Nanobody variants against a histidine kinase domain

An aspartate projects from a helical face of the target, a signal transduction histidine kinase dimerisation/phosphoacceptor domain-containing protein, and places a negative charge beside a hydrophobic patch. All structures and outcomes here are computed predictions, and real binding may differ.

Target sequence: MKHEFVNPLKPIGYVEPEVLQHEAAVRLFIGRVATLVDELDSAARTVNADSPATARHLRLVSQQMSAMALTALETWPKGPRRS

Starting nanobody: AVQLQASGGGFVQPGGSLRLSCAASGFTVDYSAMGWFRQAPGKEREFVSAIRLSGDSTYYADSVKGRFTISRDNSKNTVYLQMNSLRAEDTATYYCARQQPRSLRLSPDEDEYDVWGQGTQVTVSS

In silico complex, binder last:
Amino acid sequence: MKHEFVNPLKPIGYVEPEVLQHEAAVRLFIGRVATLVDELDSAARTVNADSPATARHLRLVSQQMSAMALTALETWPKGPRRS
Amino acid sequence: AVQLQASGGGFVQPGGSLRLSCAASGFTVDYSAMGWFRQAPGKEREFVSAIRLSGDSTYYADSVKGRFTISRDNSKNTVYLQMNSLRAEDTATYYCARQQPRSLRLSPDEDEYDVWGQGTQVTVSS
């Protein structure tokens, strides 16, 4: 093998467990944030008729959480890398 | 490519029930969302319900809340709409759609949906 080490007990295409764990952790985090965003939006809909100002505030927080999660998704994939 | 196929429509009397299915292919489940919309003749398409596929978060239009239930079976890549206590005003062509991933919010806005299935007709009549 040229510059790449090929462990005979690890088939071609093997990915270290820590890389797989990182991708799983990212998906879990984004899914949990999406659930929280959904709950904030549900709360906003529930109170909208009685407290429009509160509903608007809840939607703002939900939007900010969604935006932060998408930003984290863009930067989080730069975790452990193999060379 | 992602394709959606809605089915399960039919004729039913007022007070009856139907279950619609939306089968997806080429679809990655993760944190995606799916929705149901409907359009009666001469009317604009309107939101019915949406569900997050990574969990059980749901969103219902007020006109169907308490009568319709959206659910999913990720092992079959299928979303369902159980419609109970049907009324004449529920008569429409029902469409399923996938929400674009550019926002992590369940949305009633049809412009947030990028893949659409062919419709299935639901007719509620005496």

Residues are numbered sequentially along each chain, without an antibody scheme. The aspartate is target D38, met at the start by binder R52 and S57 in CDR2 and L106 in CDR3. Every mutation is in the binder, and each candidate is made from and compared with the working design, the best so far.

Candidate 1. What does V29N do to the interaction with the target? Result: It tightens the predicted interaction and is carried forward. In CDR1, valine makes no steady target contact, while asparagine just grazes target R27. Binder Y31 gains packing against target L73 as binder D30 loses its packing on R27, so the benefit may come from the loop settling differently.

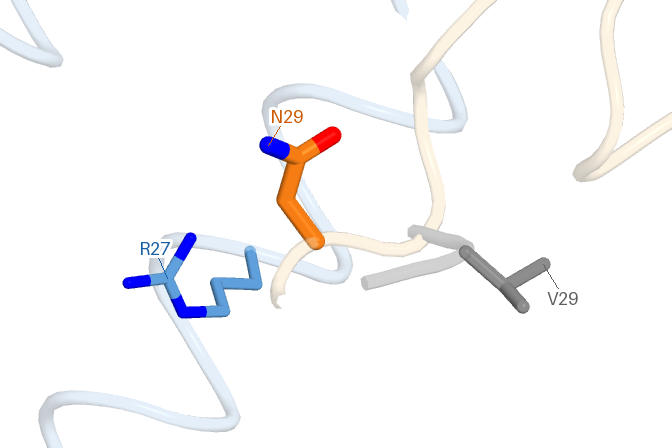
V29N near target R27, with the old binder laid onto the new pose, the old side chain gray, the new one orange and the target residue blue. Only one of the repeated predictions is pictured each time, with dashes for its possible hydrogen bonds; a bond that most other predictions lack is treated as absent in the text.

Candidate 2. In which direction does R102M push binding? Result: Downward in the model, so R102 stays. This CDR3 arginine only brushes target L70, whereas methionine rests against target I30. Binder Y31 meanwhile trades target L73 for R27. The added hydrophobic contact may come at the cost of disturbing that tyrosine.

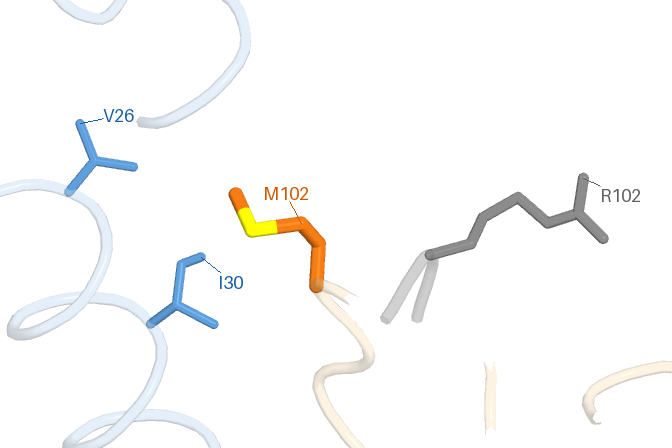
R102M with target V26 and I30, the old binder laid onto the new pose.

Candidate 3. Is binding worse or better with S54G and Q100G? Result: Better, as predicted, and both join the working design. In CDR2, position 54 gives up faint contacts with target G31 and T35; in CDR3, position 100 has no steady contact before or after. Binder S103 and the backbone of L104 gain hydrogen bonds to target S66, and binder Y31 picks up target R27, although L104 leaves target A69. Glycine may let the loops bend into a closer fit, but this pair alone cannot show which mutation matters.

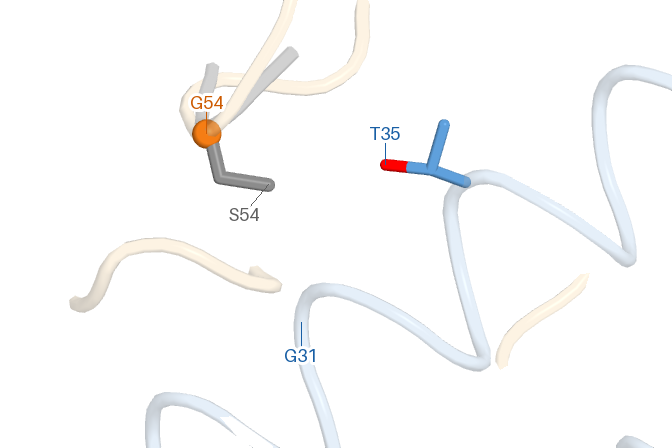
S54G beside target G31 and T35.

Candidate 4. Do Y31F and R105H strengthen binding? Result: No, predicted binding stays about the same, and neither is kept. Phenylalanine in CDR1 lies against target R27, I30 and L73 just as tyrosine does. Histidine in CDR3 retains arginine's contacts with target V37, S62, Q63 and S66, with a hydrogen bond replacing the salt bridge to D41. Binder S103 loses its bond to S66, but both replacements appear to cover most of the original roles.

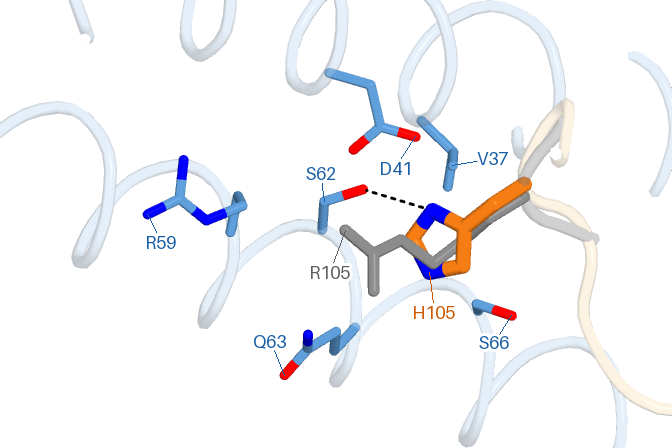
R105H among target V37, D41, R59, S62, Q63 and S66.

Candidate 5. What do L104E and R105H do to the interaction? Result: They loosen it greatly in the prediction and are set aside. Binder L104 normally nestles against target I30, S66 and L70 while R105 pairs with target D41, but this variant cannot be placed reliably. Since histidine is tolerated in candidate 4, the likelier cause is glutamate's charge entering a hydrophobic patch.

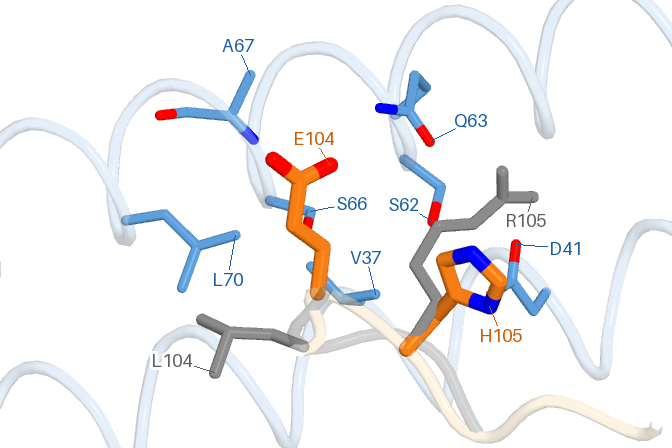
L104E and R105H laid onto the earlier design's pose, with target V37, D41, S66 and L70 among the residues drawn.

Candidate 6. In which direction do D30S and S32L push binding? Result: Nowhere much; modelled binding stays put, as does the working design. Neither CDR1 position holds a steady target contact before or after. Elsewhere, binder L104 gains target A69, while binder Y31 loses target R27 and binder S103 loses its bond to target S66, with little apparent net effect.

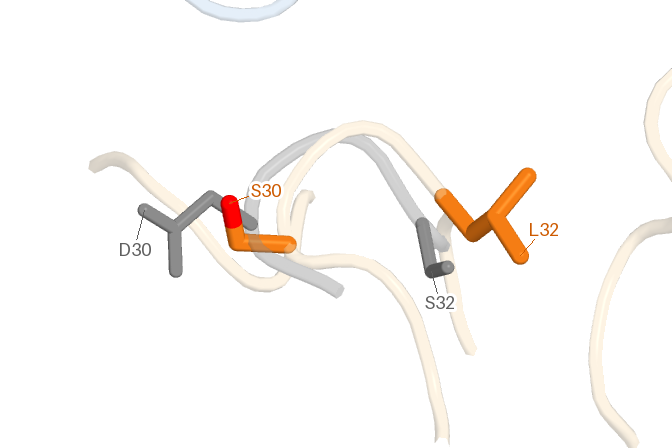
D30S and S32L, with no target residue close enough to draw.

Candidate 7. Is binding worse or better with R52S and Y59M? Result: Far worse by prediction, and the pair is dropped. In CDR2, R52 leans on target A34 and forms a salt bridge with D38, while Y59 lies against target R45. The variant has no dependable bound structure. Serine is short and uncharged, and methionine lacks tyrosine's flat ring, so either loss could be responsible.

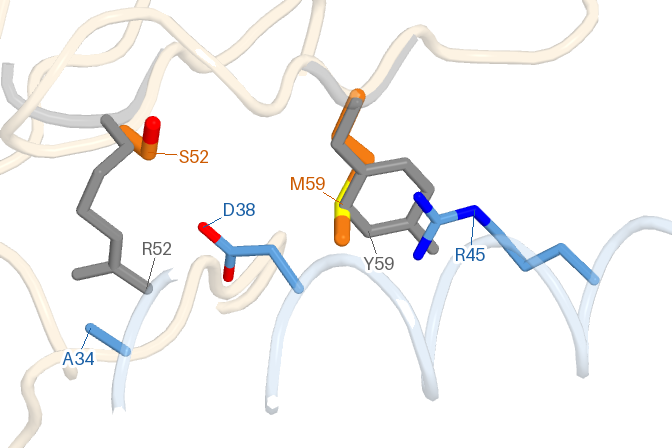
R52S and Y59M laid onto the earlier design's pose, with target A34, D38 and R45.

Candidate 8. Does L53R strengthen binding? Result: No, binding is expected to weaken, so L53 stays. Neither leucine nor arginine at this CDR2 position makes steady contact with the target, and the contacts do not explain the decline.

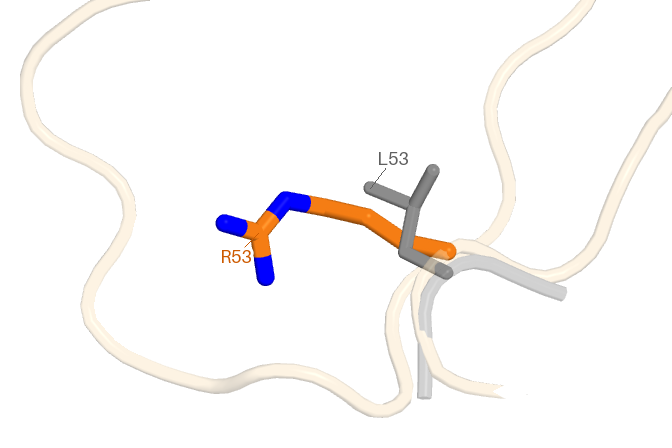
L53R, with no target residue near enough to show.

Candidate 9. What does G100Q do to the interaction? Result: It loosens the computed interaction, and G100 remains. Neither residue engages the target directly, yet restoring glutamine removes the hydrogen bonds from binder S103 and the L104 backbone to target S66, while L104 regains target A69. This isolates one mutation from candidate 3 and suggests that glycine helps by shaping CDR3.

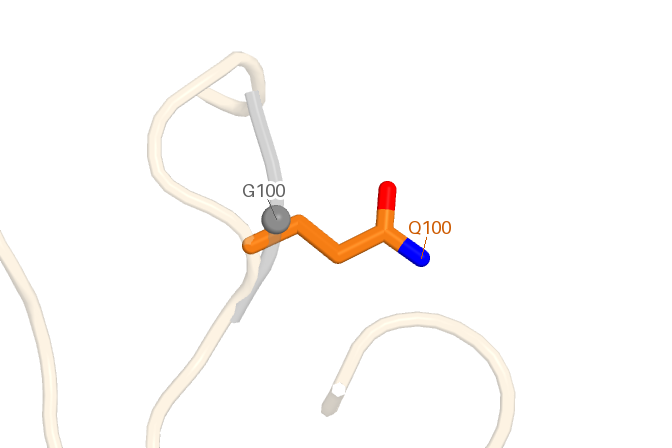
G100Q, with no target residue within drawing distance.

Candidate 10. In which direction does Y31T push binding? Result: Sharply downward in the model, so Y31 is retained. Tyrosine spans target R27, I30 and L73, whereas threonine only skims I30, G31 and L73. Both CDR3 hydrogen bonds to target S66 also disappear, though binder L104 gains target A69. Threonine is probably too small to cover the surface beneath the ring.

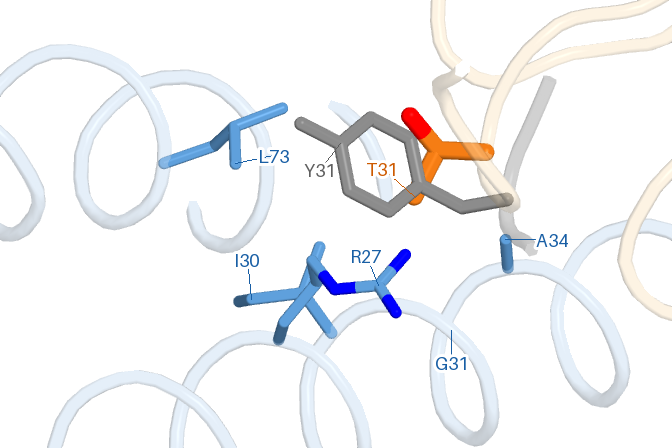
Y31T with target R27, I30, G31, A34 and L73.

Candidate 11. Is binding worse or better with Y31D and L104H? Result: Much worse in the prediction, and neither is adopted. The original tyrosine and leucine together cover target I30, L70 and L73, and the model finds no convincing placement for the variant. Charged or polar replacements plausibly suit this oily surface poorly, though their effects cannot be separated.

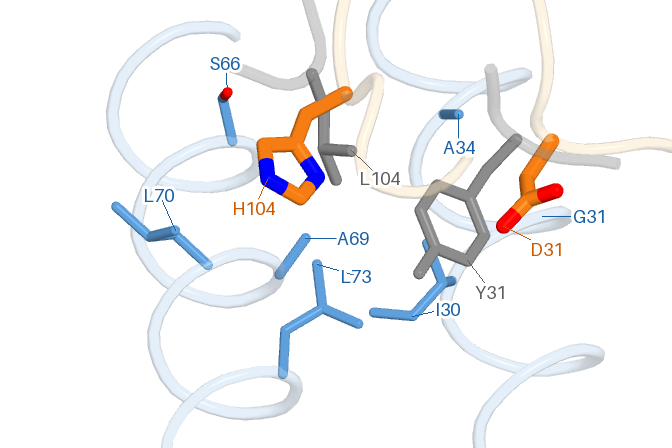
Y31D and L104H with target residues including I30, S66, L70 and L73.

Candidate 12. Does S103T strengthen binding? Result: Yes, it strengthens predicted binding and enters the working design. Serine and threonine at this CDR3 position both form a hydrogen bond with target S66, so that contact does not account for the gain. Threonine's branched side chain may hold the hydroxyl or the loop more steadily.

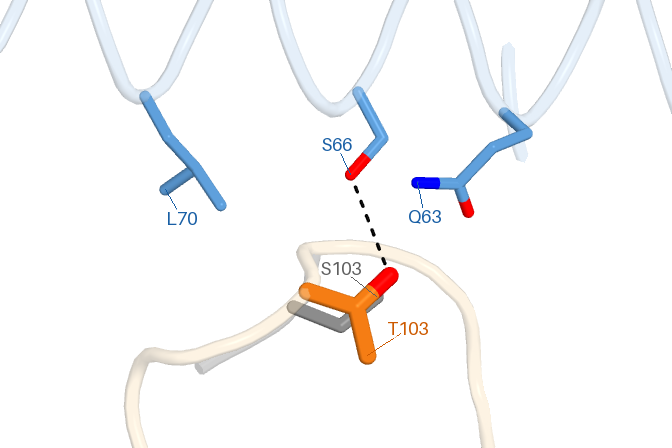
S103T beside target Q63, S66 and L70.

Candidate 13. What do Y31M and R102Q do to the interaction? Result: They loosen the modelled interaction greatly and are discarded. Methionine keeps tyrosine's contacts with target I30 and L73 and adds R27, while glutamine grazes target L70 as arginine does. Binder L104 loses target A34. These modest shifts hardly explain so large a drop, which could reflect the missing ring, the missing charge or both.

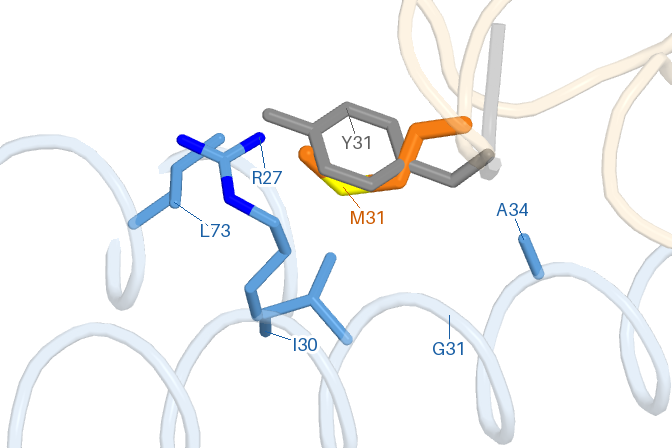
Y31M with target R27, I30, G31, A34 and L73.

Candidate 14. In which direction does T103R push binding? Result: Steeply downward by prediction, so T103 stays. The hydrogen bond to target S66 gives way to a glancing contact with target L70. Serine and threonine both offer a hydroxyl close to the backbone, and arginine is probably too long to take its place.

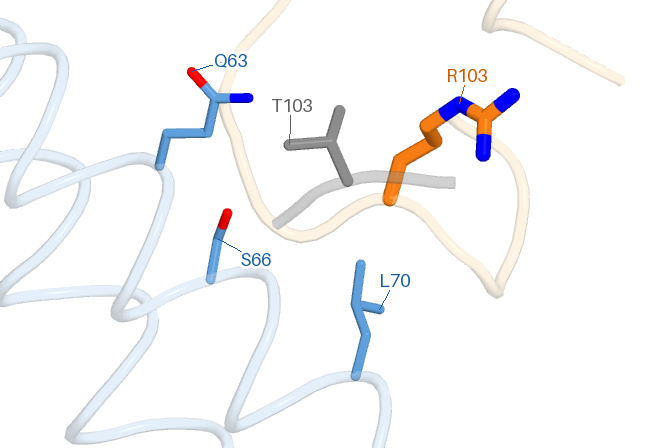
T103R beside target Q63, S66 and L70.

Candidate 15. Is binding worse or better with R52Y and S57G? Result: Far worse in the model, and the working design is unchanged. These CDR2 mutations remove both the charge that pairs with target D38 and the hydroxyl that bonds to it, and no trustworthy complex emerges. Together with candidate 7, this points to D38 as an anchor, although neither candidate changes binder R52 alone.

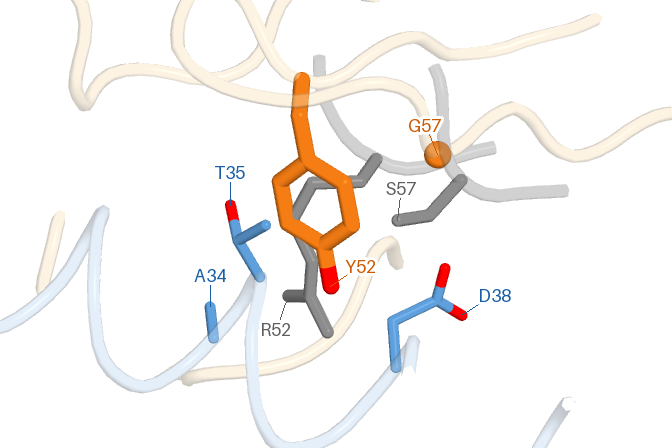
R52Y and S57G with target A34, T35 and D38.

Candidate 16. Does R105G strengthen binding? Result: No, computed binding gets weaker, and R105 is kept. Arginine lies along target V37, S62, Q63 and S66, with a salt bridge to D41 and hydrogen bonds to S62 and Q63. Glycine scarcely reaches the surface. Binder T103 and L104 also lose their hydrogen bonds to S66, and L104 leaves target I30, suggesting that arginine helps seat its neighbours.

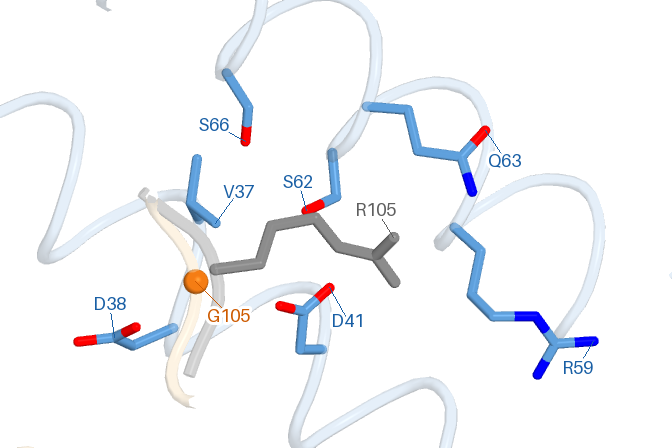
R105G among target V37, D38, D41, R59, S62, Q63 and S66.

Candidate 17. What does L104Y do to the interaction? Result: It is predicted to loosen it severely, so L104 remains. Leucine fits among target I30, A34, S66 and L70, with its backbone bonded to S66. With tyrosine, the binder's placement becomes uncertain. The larger, hydroxyl-bearing ring may not fit, consistent with a site that also appears to disfavor glutamate and histidine.

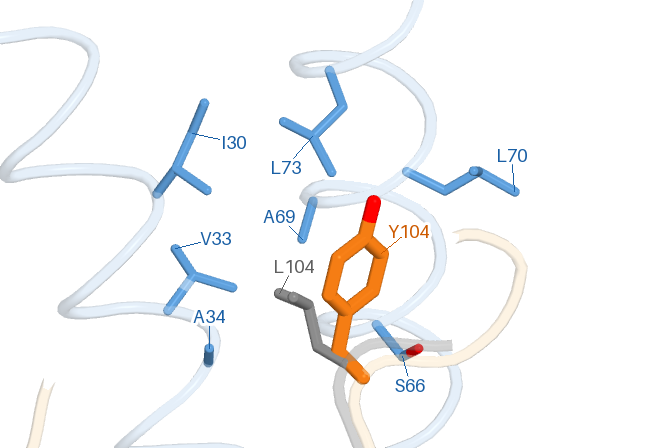
L104Y among target I30, V33, A34, S66, A69, L70 and L73.

The best design overall is candidate 12, which carries V29N, S54G, Q100G and S103T. It is predicted to bind far better than the start, and its interface is modelled with confidence.

Final nanobody: AVQLQASGGGFVQPGGSLRLSCAASGFTNDYSAMGWFRQAPGKEREFVSAIRLGGDSTYYADSVKGRFTISRDNSKNTVYLQMNSLRAEDTATYYCARQGPRTLRLSPDEDEYDVWGQGTQVTVSS

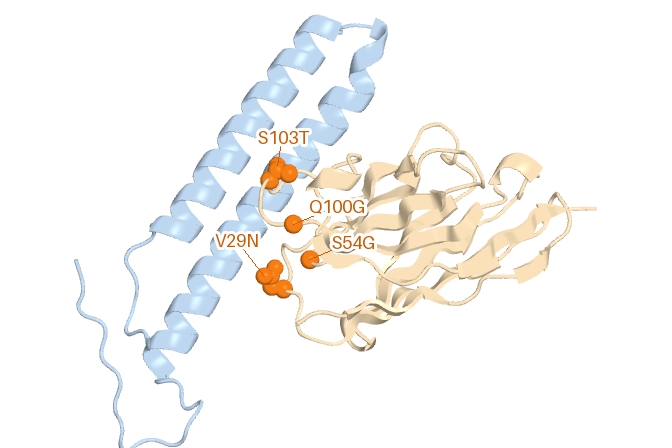
The whole final complex, with the target pale blue, the binder pale orange and the side chains that differ from the start as orange spheres.

What does this target want from a binder? Over the hydrophobic patch of target I30, A34, L70 and L73, the predictions favor leucine at binder position 104 and an aromatic ring at 31, where phenylalanine appears to serve about as well as tyrosine. Beside target S66, they favor a short hydroxyl-bearing residue at 103, with threonine ahead of serine.

At the acidic part of the site, the favored design meets target D38 with binder R52, S57 and L106, and target D41 with binder R105, for which histidine seems a tolerable substitute. Binder Y59 and the T58 backbone engage target R45. The evidence for 52, 57 and 59 comes only from paired mutations, and 58 and 106 are untested. Away from the main contacts, the predictions prefer glycine at 100 and asparagine at 29, probably for loop shape; glycine at 54 is carried along without separate evidence.

The predictions argue against shrinking 31 or 105 to a small residue, placing a bulky or polar side chain at 104, introducing arginine at 53 or 103, putting methionine at 102, and stripping away the partners of target D38.